# Substitutions in a minibinder against a DUF7674 protein

Our target is a DUF7674 domain-containing protein from Weeksellaceae.

Target sequence: MNYLQAVQEITEVVPDFENEVKNITIQNSYSIIRTFTDRIKNMIRQNDRNLLFRSLQKMDKIYTDGDPVLKNAIENTFICSLDNCTVFCSKEYRKMIFSHISDNLRNTYSRQIYSHGI

Starting minibinder: MKTLLDQYQEKFRKLKDQIKNEKSKEKKLELLRKLENLAKSASADGLEASADELREIVREYRKQIEKQPN

Computed backbone of the complex, before any changes:
């Protein structure tokens, strides 16, 4: 899966996503994943749980099926954002969010935390 | 003992609940200004990532409140 295919996958969950990315000056794996990450941050802030969980499942599919550049974009944008975007969530809500992230993404998150916190 | 971040999380939770329960658009905007000041305080305390997140939350709450009828 390249970043153009990822746009189609994300648009299945976020119907206006394709129109939003048309306004990006430079389209690549990083700009696409950053845009989707920003949408997920807003879903977290709005407590839109149904849309949030469907979007997390889509991010996992893109991570699993994505090319190396797309996987790297998810690791360096979405995964790096998780602590900051959940810092003001309740403990219960943060646990629920992390329980809807796949084992592969959770393992990557844990590896990054140990690298920075240790 | 509460960390500095714990104190900011508690202050945020109280303001969020107040905004959610307030019916008046004008009073919601007053509470939102208090949330903006919390972000400034977090930045002054060196919690820049938390301050950035609070500013994003303020932006989202303002959009929702501005859609509310007077």

Every structure and every effect on binding here is a computed prediction, and none is measured.

## Arg13 to Phe

We begin in the binder's first helix, changing Arg13 to Phe. The starting design, our current lead, has no reliable placement on the target, so we cannot say what the arginine touches. Computed binding comes out about the same. Trading a positive charge for an aromatic ring leaves the placement uncertain, and we keep arginine.

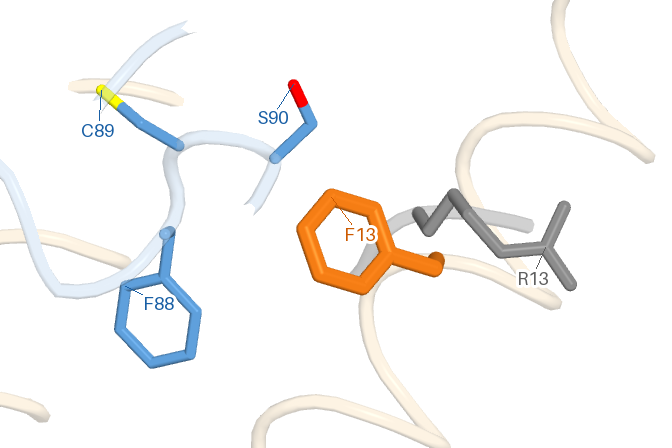
Arg13 to Phe, with the old side chain in gray, the new one in orange, and target Phe88, Cys89 and Ser90 in blue. The close-ups each come from a single predicted structure, whose polar contacts are dashed; some don't hold up in repeat predictions, and the text doesn't count them.

## Gln9 to Tyr

One turn earlier, we change Gln9 to Tyr, again without knowing the old residue's partners. With tyrosine in place, the binder is predicted to underperform the current lead. This variant has no dependable pose either, so contacts cannot explain the loss. Glutamine stays.

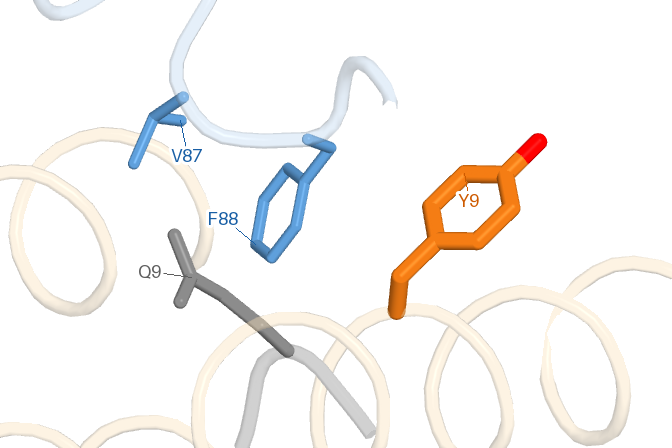
Gln9 to Tyr, shown with target Val87 and Phe88.

## Leu54 to Asn

Now we move to the binder's third helix, where contacts are equally uncertain, and change Leu54 to Asn. If we make this substitution, binding is expected to weaken. No clear pose emerges, though a small polar amide may be a poor replacement for leucine's hydrophobic bulk. We keep leucine.

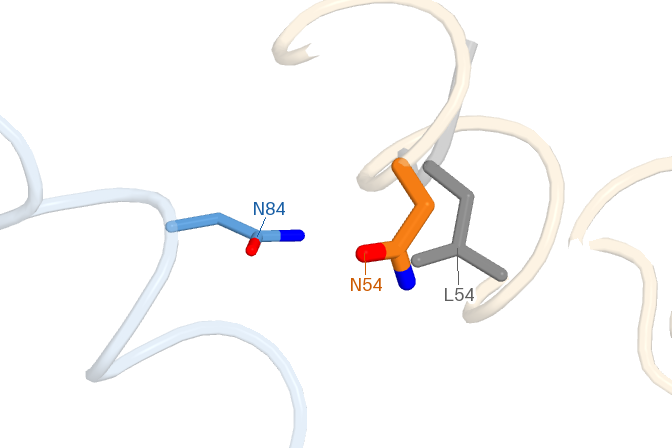
Leu54 to Asn with target Asn84, the old binder superimposed on the new pose.

## Leu54 to Val

At the same position we try Leu54 to Val, which is hydrophobic but shorter and branched near the backbone. Predicted affinity falls. The placement remains unresolved, but the two variants together suggest that leucine's reach, or its preference for helices, matters. Leucine stays.

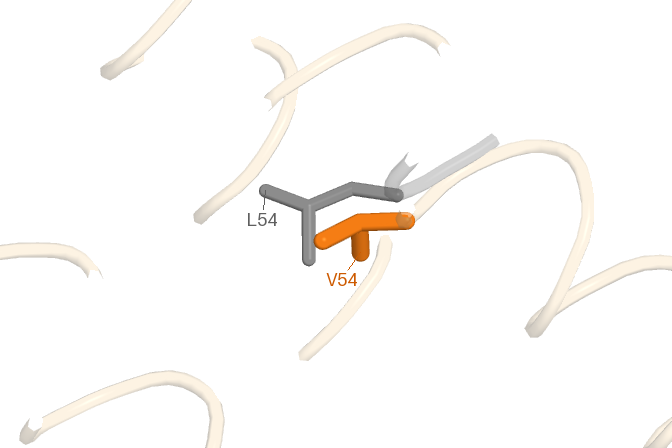
Leu54 to Val, the old binder superimposed on the new pose, with no target residue near enough to draw.

## Glu56 to Gly

Further along the third helix, Glu56 to Gly removes an acidic side chain whose partners we cannot assign. The computation gives tighter binding, and this variant becomes the current lead. We now have a credible pose, with Gly56 just grazing target Arg45. Glycine offers little contact itself, so it probably helps by leaving room for the target to approach.

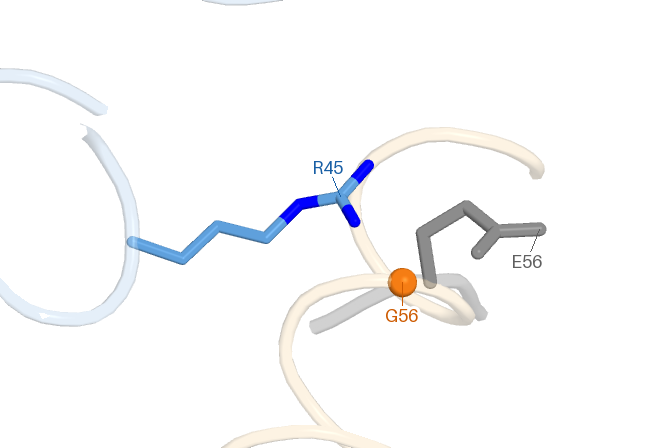
Glu56 to Gly, shown with target Arg45.

## Gly56 to Leu

Next, Gly56 to Leu puts a hydrophobic side chain where glycine brushes target Arg45. Carrying leucine, the binder is predicted to fall behind the current lead. The pose becomes uncertain again, which fits the idea that space here is tight. We keep glycine.

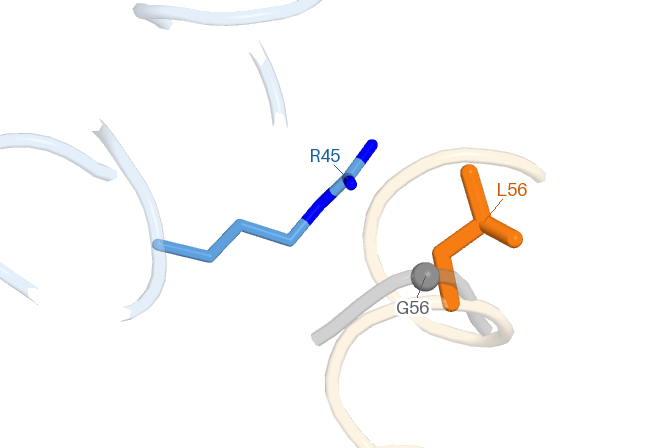
Gly56 to Leu, shown with target Arg45.

## Gln9 to Leu

In the current lead, binder Gln9 hydrogen-bonds to the backbone of target Val87 and rests against target Phe88. If we change Gln9 to Leu, binding is expected to weaken sharply. The variant loses its defined placement. Leucine is similar in size but cannot make that side-chain hydrogen bond, and since tyrosine also does worse, the amide and its geometry likely matter. Glutamine stays.

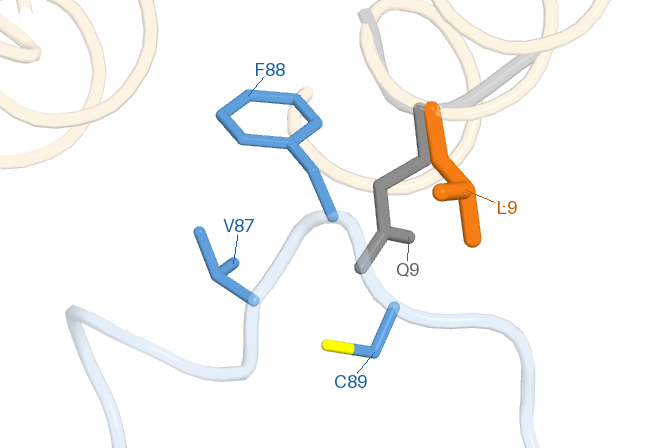
Gln9 to Leu, overlaid on the earlier design's pose, with target Val87, Phe88 and Cys89.

## Ile57 to Tyr

Ile57, on the binder's third helix, lies against target Arg45 and Phe88. We change Ile57 to Tyr, and predicted affinity rises greatly, giving us a new current lead.

Tyrosine keeps the same partners. Elsewhere, the backbone of binder Ala49 gains a hydrogen bond to target Asn84, while binder Glu53 loses contact with target Val87. A broad ring plausibly fits the flat groups of arginine and phenylalanine better, and may shift how the helix sits.

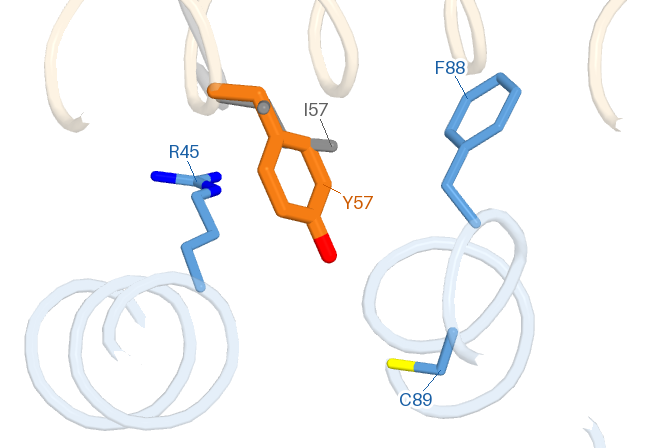
Ile57 to Tyr, shown with target Arg45, Phe88 and Cys89.

## Tyr57 to Met

With Tyr57 to Met, a flexible chain replaces the ring that meets target Arg45 and Phe88. Computed binding is much weaker. Methionine still reaches Arg45 but loses Phe88. Binder Ala49 gives up its bond to target Asn84, and binder Glu53 touches target Val87 again, as it does with isoleucine at 57. The ring therefore seems to set the seating of this helix, and we keep it.

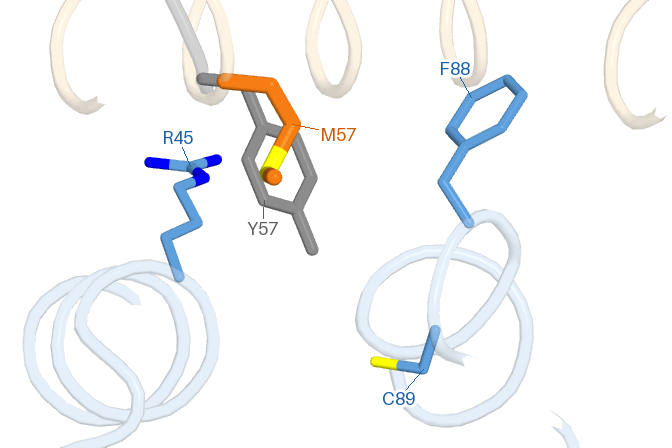
Tyr57 to Met, shown with target Arg45, Phe88 and Cys89.

## Glu53 to Tyr

One turn away, binder Glu53 forms a salt bridge with target Arg45 and nestles against target Cys85 and Phe88. We change Glu53 to Tyr. With this substitution, the binder is predicted to trail the current lead by a wide margin. It no longer has a trustworthy pose, probably because we remove the charge and force a bulky ring into a close-fitting site. Glutamate stays.

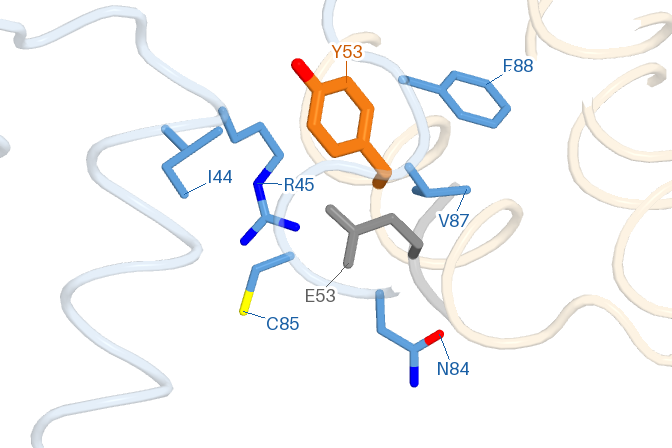
Glu53 to Tyr, shown with target residues including Arg45, Cys85 and Phe88.

## Glu53 to Asp

Glu53 to Asp keeps the charge facing target Arg45 and shortens the side chain by one methylene. If we introduce it, modelled binding weakens greatly. The salt bridge and the contact with target Phe88 survive, but the contact with target Cys85 goes, as does the bond from binder Ala49 to target Asn84. Apparently this site needs length as well as charge, so we retain glutamate.

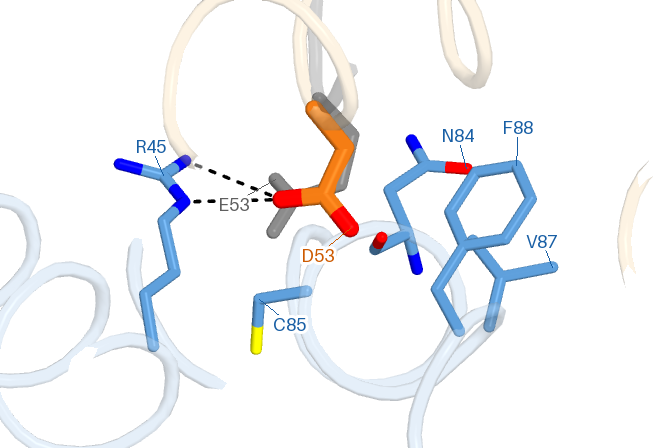
Glu53 to Asp, shown with target Arg45, Asn84, Cys85, Val87 and Phe88.

## Tyr8 to Trp

Back on the first helix, binder Tyr8 only skims target Phe88. We enlarge Tyr8 to Trp, and predicted affinity drops steeply. Tryptophan makes the same glancing contact, so the interface contacts do not account for this result. We keep tyrosine.

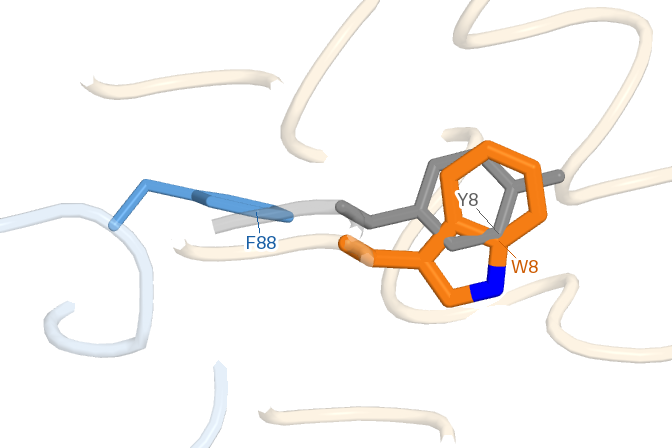
Tyr8 to Trp, shown with target Phe88.

## Glu60 to Gln

On the third helix, binder Glu60 leans on target Arg45 and Gln46 and hydrogen-bonds to the latter. Glu60 to Gln preserves the shape and removes the charge. The computed result is weaker binding, so the current lead stands. Glutamine touches both neighbours but loses the hydrogen bond, while binder Glu53 regains contact with target Val87. Perhaps the amide sacrifices a polar interaction without improving the packing in return.

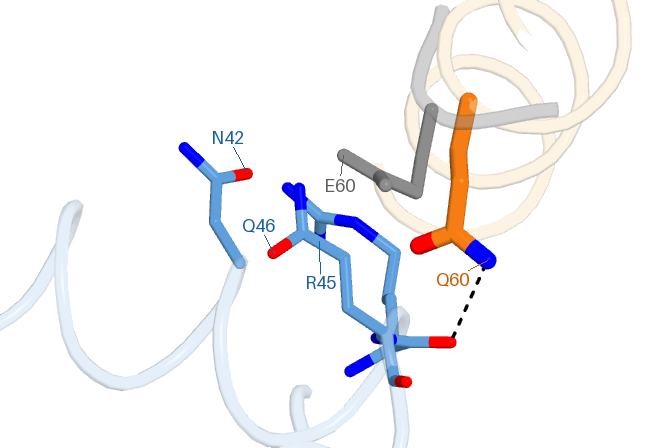
Glu60 to Gln, shown with target Asn42, Arg45 and Gln46.

## Glu60 to Val

Glu60 to Val offers those same target residues, Arg45 and Gln46, a compact hydrophobic group. With valine in place, the binder is predicted to outperform the current lead, and we carry it forward. Valine touches both without the hydrogen bond, so that bond appears dispensable. Arginine and glutamine have hydrocarbon stems beneath their polar tips, and valine may suit those stems better than either polar residue does.

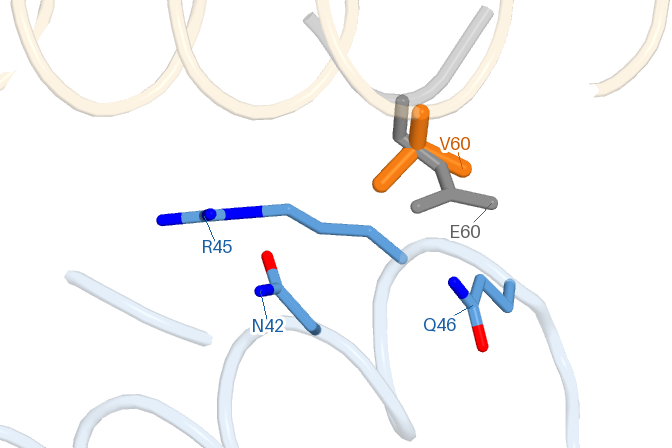
Glu60 to Val, shown with target Asn42, Arg45 and Gln46.

## Phe12 to Ile

Phe12, on the binder's first helix, sits against target Phe88. If we change Phe12 to Ile, binding is expected to become far weaker. The variant cannot be placed reliably, which suggests that a shorter, branched side chain cannot replace the contact between aromatic rings. Phenylalanine stays.

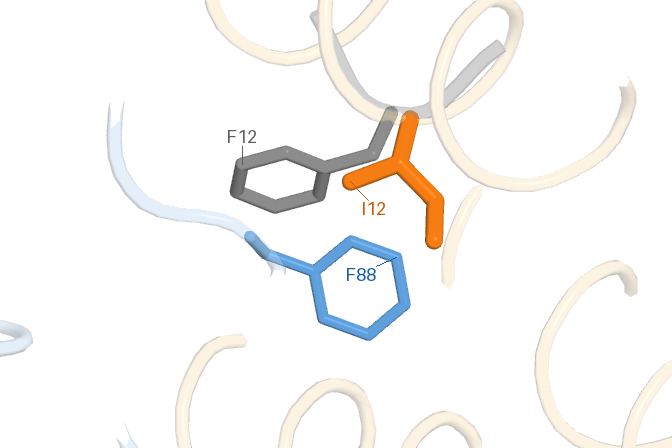
Phe12 to Ile, overlaid on the earlier design's pose, with target Phe88.

## Gly56 to Glu

Binder Gly56 still makes only light contact with target Arg45. We return Gly56 to Glu, now alongside Tyr57 and Val60, and predicted affinity falls sharply. The pose is no longer well defined. You might expect glutamate to pair with the arginine, but both it and leucine do worse than glycine, which points to a need for space. We keep glycine.

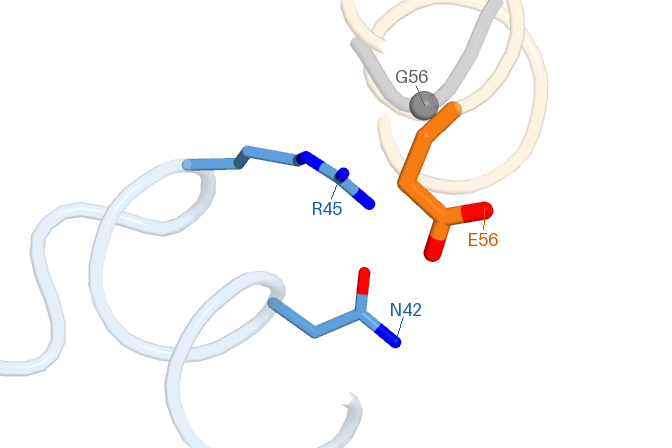
Gly56 to Glu, overlaid on the earlier design's pose, with target Asn42 and Arg45.

## Glu56 to Gly, Ile57 to Tyr and Glu60 to Val together

The best design in this series carries these three substitutions. Its interface is modelled with confidence, and it is predicted to bind far better than the start.

Final sequence: MKTLLDQYQEKFRKLKDQIKNEKSKEKKLELLRKLENLAKSASADGLEASADELRGYVRVYRKQIEKQPN

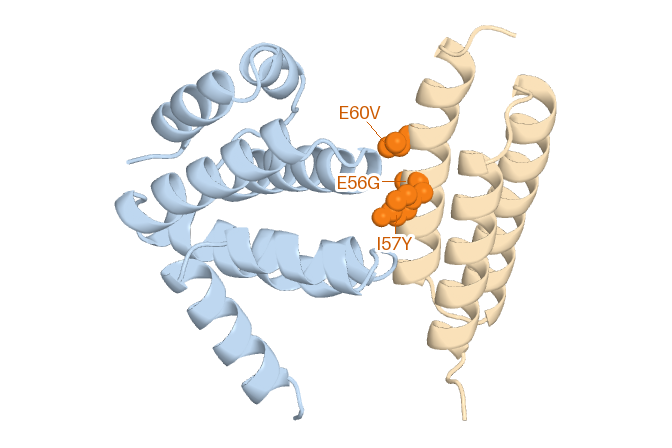
The whole final complex, with the target in pale blue, the binder in pale orange, and side chains that differ from the start as orange spheres.

So what does this target want? Around its loop residue Phe88, the predictions favor aromatic rings at binder positions 12 and 57, with Ser50 and Leu54 adding to the packing. Binder Leu5 rests on target Val87, while the Gln9 side chain and Ala49 backbone hydrogen-bond to the target's Val87 backbone and Asn84, respectively.

Around the target's helical Arg45, they favor a glutamate at binder position 53, long enough to reach target Cys85 too. They also favor glycine at 56 and a compact hydrophobic residue at 60. Binder Arg59 puts a like charge near target Arg45, but no variant tests its effect.

The predictions argue against adding bulk at binder position 56, shortening or enlarging Glu53, and removing the rings at 12 or 57. They likewise disfavor replacing the amide at 9, shrinking Leu54, and placing tryptophan at 8 or glutamine at 60.